Scientist: Which surface does this binder cover?

Colleague: A mostly helical face of the bacterial large ribosomal subunit protein uL6, along with neighbouring loop and strand residues. The structures are computed, and every effect on binding is a judgement from how a model rates the interface, not a measurement.

Scientist: The target sequence is: MSRIGLTPVTLPAGVTLTDKGGEIEVKGPKGVLTVPVADGISLKVEDGVATLSRRDDSKPQRALHGLTRALLANAVHGVTEGYERVLRVVGTGYRAEAKGNALTLSVGYSHPVEFPLPEGISARVEDRNTTIILNGIDKQKIGQVAANLRAIRPPDAYKGKGIRYRDERISLKPGKAAGK

The starting binder, a 75-residue minibinder that receives all the mutations, is: PHPVSTRAVLREFLDQLDEDHEDYRDWFMRVFADDDGDGDDEITEEDLEVLAEGLKLVDPKLGRQLEELIRRHEQ

For the first round, does D20→Y + H21→L + W27→V loosen its hold?

Colleague: No, the predicted hold becomes much firmer, and this is the new baseline. Loop residue 20 trades a salt bridge with target R85 for packing on target G143, Q144 and A147, plus a hydrogen bond to Q144. Small glycine and alanine plausibly leave room for a ring. In helix 2, V27 keeps target I4 and G66, loses G5, and gains A63 and L67. Residue 21 still only grazes target Q140. No one mutation can take the credit.

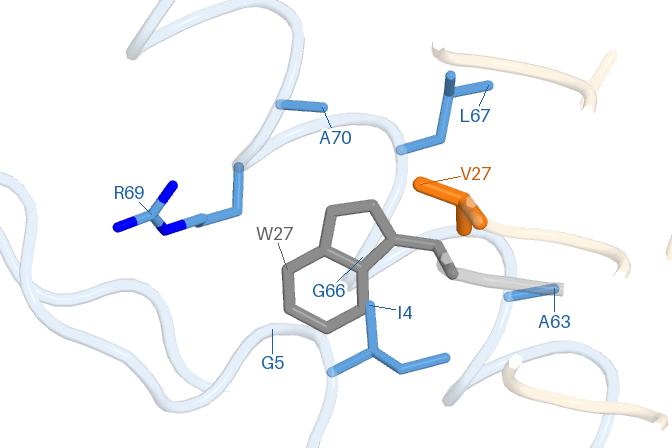
W27→V near target I4, A63, G66 and L67, with the old side chain gray, the new one orange and the target blue. Throughout, dashed lines are the polar contacts of just the one model drawn; the text goes by what most predictions agree on, which may be fewer bonds.

Scientist: Does binding survive V27→W + D34→H + V50→W intact?

Colleague: No, it is predicted to weaken sharply. W27 hydrogen-bonds to the backbone of target R62 but loses L67. W50, in helix 3, still meets target P60, and loop residue 34 has no steady contact either way. The pose shifts and binder Y20 leaves its patch, perhaps because of the added bulk.

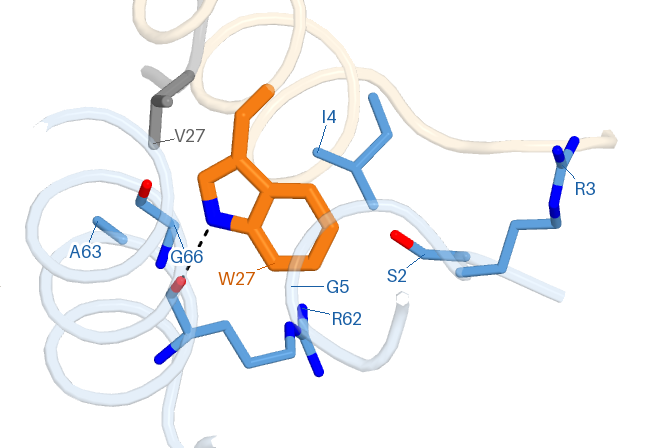
V27→W beside target I4, R62, A63 and G66.

Scientist: True or false: V58→A makes it a weaker binder.

Colleague: True, much weaker in the prediction. This helix 3 residue keeps target A38 and adds P36, while binder E22 and V27 lose target K139 and I4. Valine probably fills this nonpolar spot better than a lone methyl group.

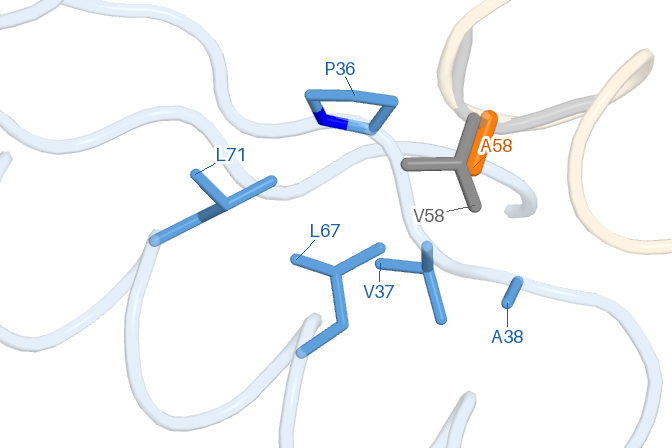
V58→A near target P36, A38 and L67.

Scientist: Suppose L21→F + V27→A + D47→R were present. Would it be a poorer binder?

Colleague: Yes, far poorer by prediction, with no reliable pose. Alanine could underfill the space V27 occupies against target A63 and L67. Arginine reverses the charge of helix 3's D47, which rests on target P60, next to positive K59. F21 enlarges a marginal contact. Any of them could contribute.

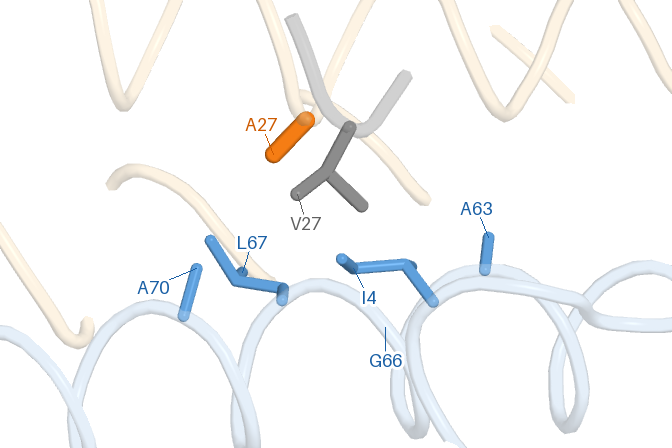
V27→A near target I4, A63, G66 and L67.

Scientist: Does Y24→F + I43→E + V50→W reduce the hold?

Colleague: Yes, the computed hold drops steeply. In helix 2, F24 keeps target L67 but loses L71, and loop residue 43 stops brushing target K59. W50 spreads from target P60 onto K59 and A63. The pose shifts, as it did with the earlier W50, which makes that bulky ring a suspect.

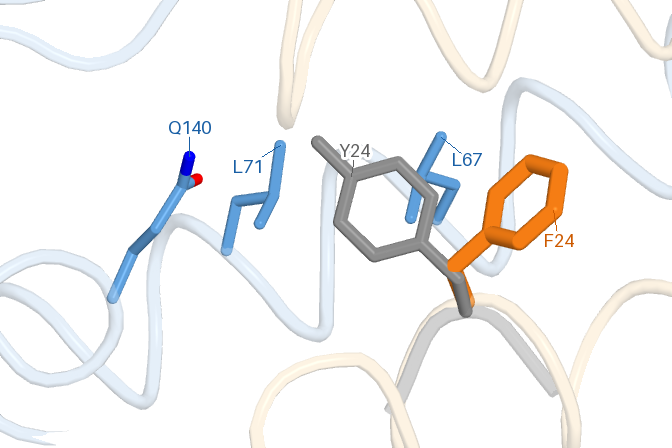
Y24→F beside target L67, L71 and Q140.

Scientist: Does binding come through I43→P intact?

Colleague: Yes, predicted binding is about the same, and the baseline stays. Either side chain only skims target K59. Some packing disappears elsewhere, but this loop position seems to tolerate a rigid proline.

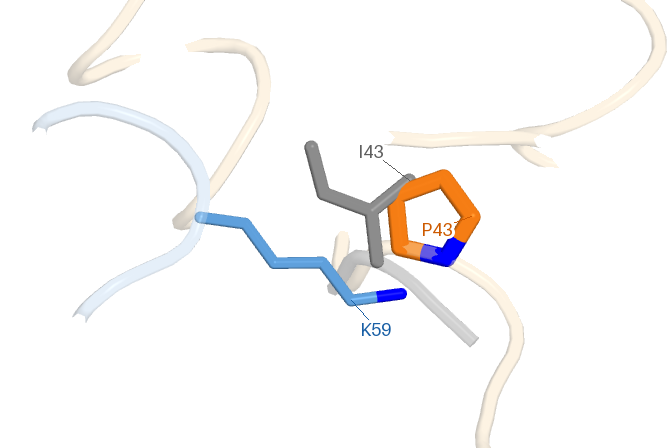
I43→P near target K59.

Scientist: True or false: D26→R weakens binding.

Colleague: False; modelled binding barely shifts, so the mutation isn't kept. Neither residue at this helix 2 position steadily contacts the target, which may be why reversing its charge matters so little.

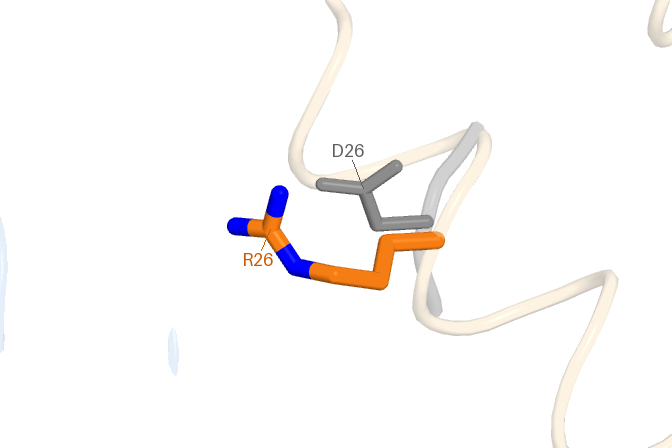
D26→R, with no target residue close enough to draw.

Scientist: Would Y20→F + E22→N + F28→H make a poorer binder?

Colleague: Yes, a far poorer one is expected, and no dependable pose emerges. F20 lacks the hydroxyl available for bonding to target Q144. In helix 2, N22 lacks the charge that pairs with target K139, and H28 puts a polar ring where phenylalanine covers target A63. Their effects can't be separated.

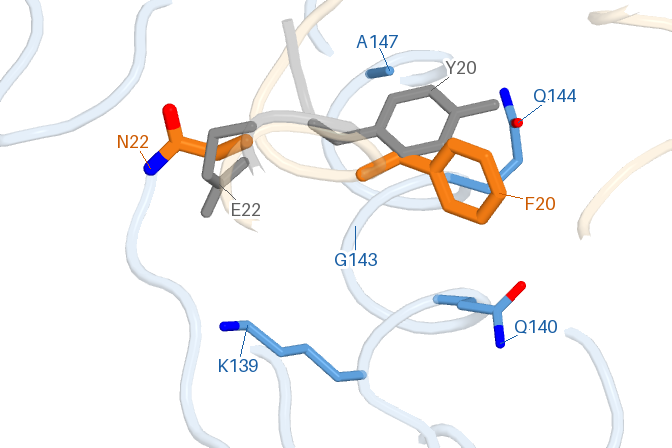
Y20→F + E22→N near target K139, Q144 and A147.

Scientist: Does D23→Y + D41→L + L51→W loosen the hold?

Colleague: Yes, the predicted hold is greatly reduced, with no trustworthy placement. In the baseline, helix 2's D23 hydrogen-bonds to target N74 and pairs with K139, loop residue D41 has a backbone hydrogen bond with target K59, and helix 3's L51 lies against target P60 and L64. Lost charge or crowding could be responsible.

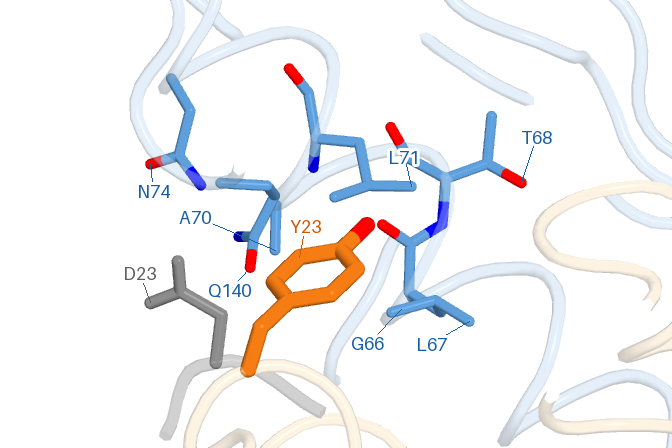
D23→Y, overlaid on the earlier pose, near target L67, A70 and N74.

Scientist: Does binding survive D47→Y?

Colleague: No, it weakens drastically in the model, and the pose becomes uncertain. This mutation comes alone, so position 47 itself matters. Aspartate's only steady contact is with target P60, but its small size and negative charge near target K59 may both help.

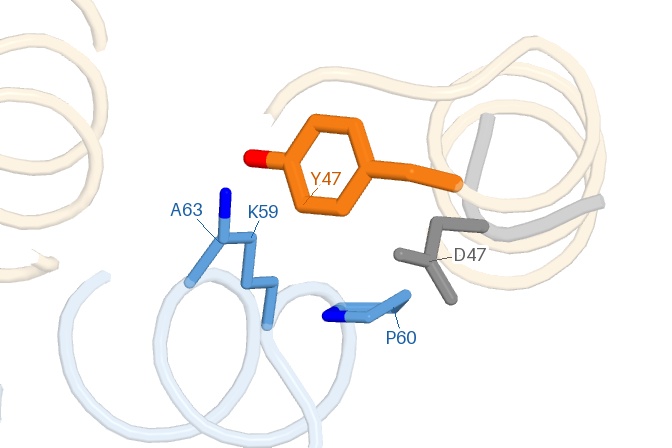
D47→Y near target K59, P60 and A63.

Scientist: True or false: D40→I makes it a weaker binder.

Colleague: False, it is predicted to be stronger and becomes the baseline. Neither residue at this loop position has a steady target contact. Binder V58 gains target L67, while other contacts go, including binder E22's salt bridge with target K139. The contacts don't clearly explain the gain.

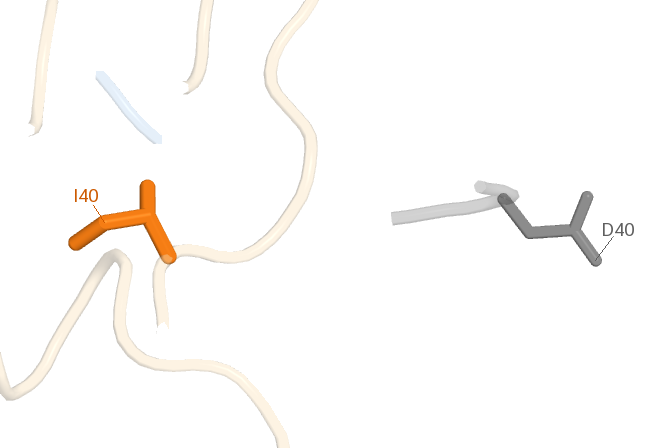
D40→I, with the old binder overlaid on the new pose and no target residue close enough to draw.

Scientist: Suppose it also carried E19→K + D23→A + G54→E. Would it bind more poorly?

Colleague: Yes, much more poorly by prediction, without a credible pose. A23 cannot make aspartate's bonds to target N74 and K139. K19 flips a loop charge at the fringe of target Y165, and E54 adds a charged side chain to helix 3 near nonpolar target A38 and L64. Each is a plausible cost.

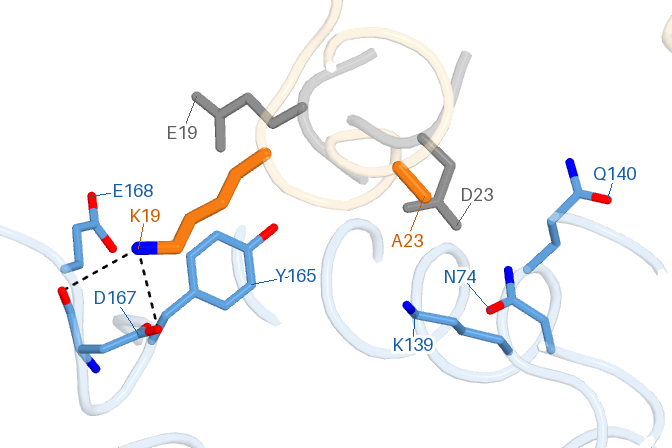
D23→A + E19→K near target N74, K139 and Y165.

Scientist: Does E19→D + F32→A + L57→M reduce the hold?

Colleague: Yes, the modelled hold is reduced. Removing the ring at 32, in helix 2, gives up target K59 and A63, and binder D41 loses its salt bridge to K59. D19 no longer reaches target Y165, while helix 3's residue 57 leaves target D39 and only grazes P36. Thinner packing is a likely cause.

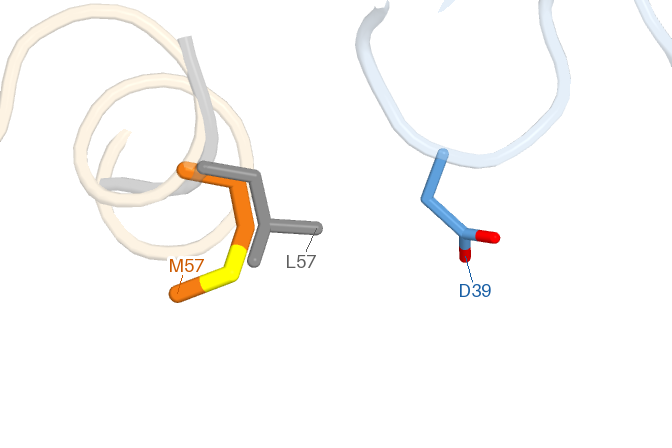
L57→M near target D39.

Scientist: Is binding intact after P1→Q + Y20→M + D41→G?

Colleague: No, it is expected to weaken. M20 keeps target G143 and Q144 but loses A147 and the hydrogen bond, suggesting methionine replaces tyrosine only partly. G41 also gives up the salt bridge to target K59, so blame is uncertain. Binder residue 1 has no steady contact either way.

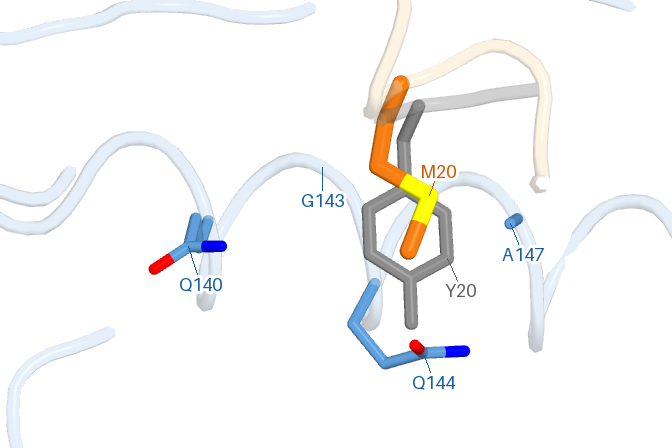
Y20→M beside target G143, Q144 and A147.

Scientist: True or false: Y20→M + D23→E + D47→I weakens binding.

Colleague: True, predicted binding is far weaker, with no convincing pose. The previous M20 design keeps a pose, so the other mutations may add to the damage. E23 retains the charge but may be too long for target N74 and K139, and I47 removes the acid beside target P60.

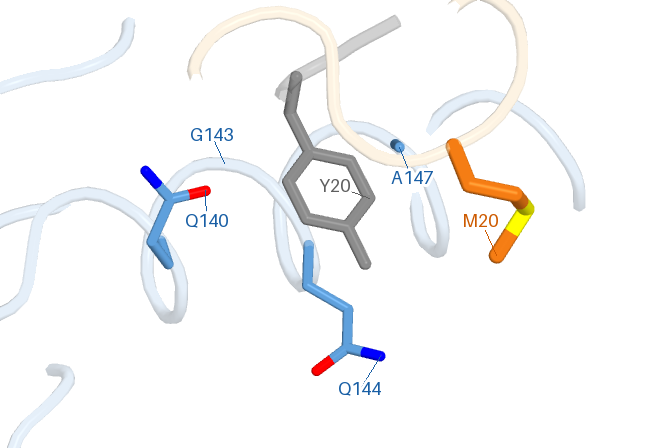
Y20→M, overlaid on the earlier pose, near target G143, Q144 and A147.

Scientist: Would D23→N + V31→E + L55→M give a poorer binder?

Colleague: Yes, a far poorer one in the model. N23 hydrogen-bonds to target N74 and K139 but cannot form a salt bridge. In helix 2, E31 keeps target R62 but leaves K59 and A63 for S2, perhaps because charge suits valine's seat badly. Helix 3's residue 55 still only brushes target L64 and L67. The pose shifts, pulling binder V27 off target A63 and L67.

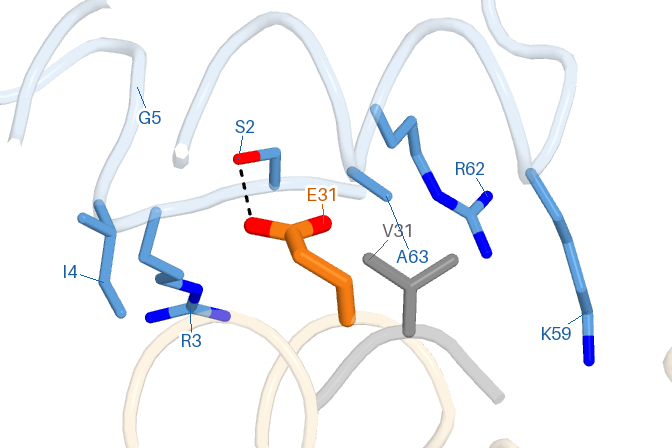
V31→E near target S2, K59, R62 and A63.

Scientist: Does V50→A + L57→I + D59→N loosen the hold?

Colleague: No, the predicted hold becomes firmer, making this the baseline. A50 still covers target P60, I57 moves from target D39 to nonpolar A38, and the binder's loop residue N59 now skims target Q140. Binder F28 also gains target L67. A closer nonpolar fit may explain it, though no mutation is isolated.

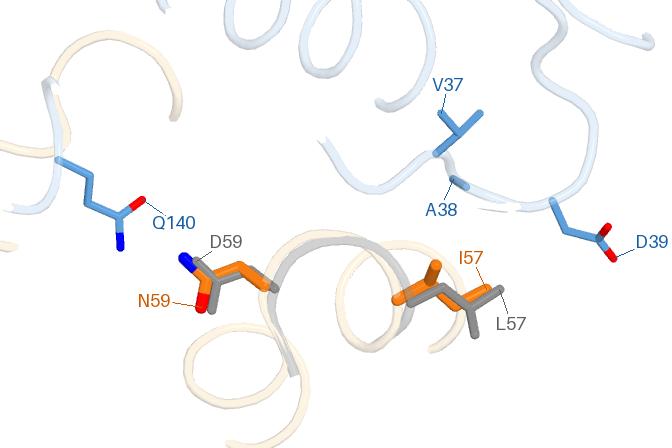
L57→I + D59→N near target A38, D39 and Q140.

Scientist: Does binding survive L21→V + V31→I + D47→A?

Colleague: No, computed binding falls sharply and no pose is reliable. V21 shortens a side chain that now rests on target Q140, and I31 adds bulk against target K59, R62 and A63. Even small alanine at 47 comes with a lost pose, hinting that size isn't the whole story there.

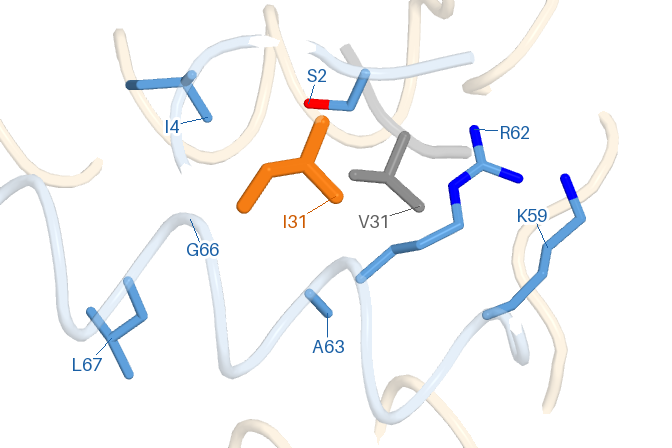
V31→I beside target K59, R62 and A63.

Scientist: Which design is best overall?

Colleague: The one carrying D20→Y + H21→L + W27→V + D40→I + V50→A + L57→I + D59→N. It has a confidently modelled interface and is predicted to bind far better than the start.

Its sequence is: PHPVSTRAVLREFLDQLDEYLEDYRDVFMRVFADDDGDGIDEITEEDLEALAEGLKIVNPKLGRQLEELIRRHEQ

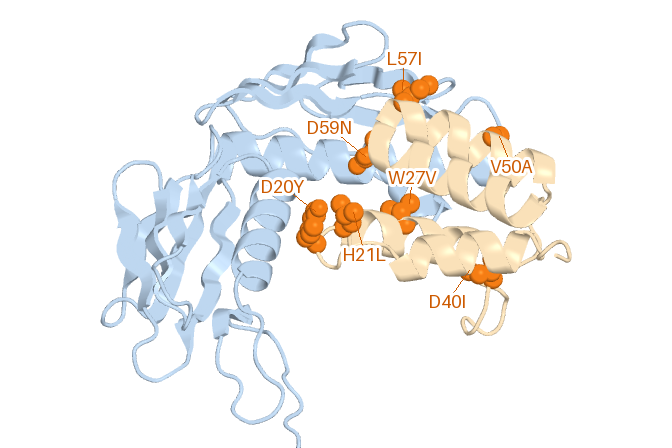
The final complex, with the target pale blue, the binder pale orange and side chains that differ from the start as orange spheres.

Scientist: So what does this target want from a binder?

Colleague: The predictions favor nonpolar cover over the target helix from K59 to L71, supplied by binder Y24, V27, F28, V31, F32, A50 and L51, with branched I57 and V58 against target A38. They favor tyrosine at binder 20, lying across target G143, Q144 and A147, and aspartates at binder 23 for target N74 and K139, at 41 for K59, and at 47 beside P60. Isoleucine at binder 40 helps for unclear reasons.

The clearest things to avoid are alanine at binder 58 and tyrosine at 47, each costly alone. Tryptophan at 27 or 50, charge at 31, alanine at 32 and replacements for Y20 or D23 also look unfavorable, though that evidence comes only from combined mutations.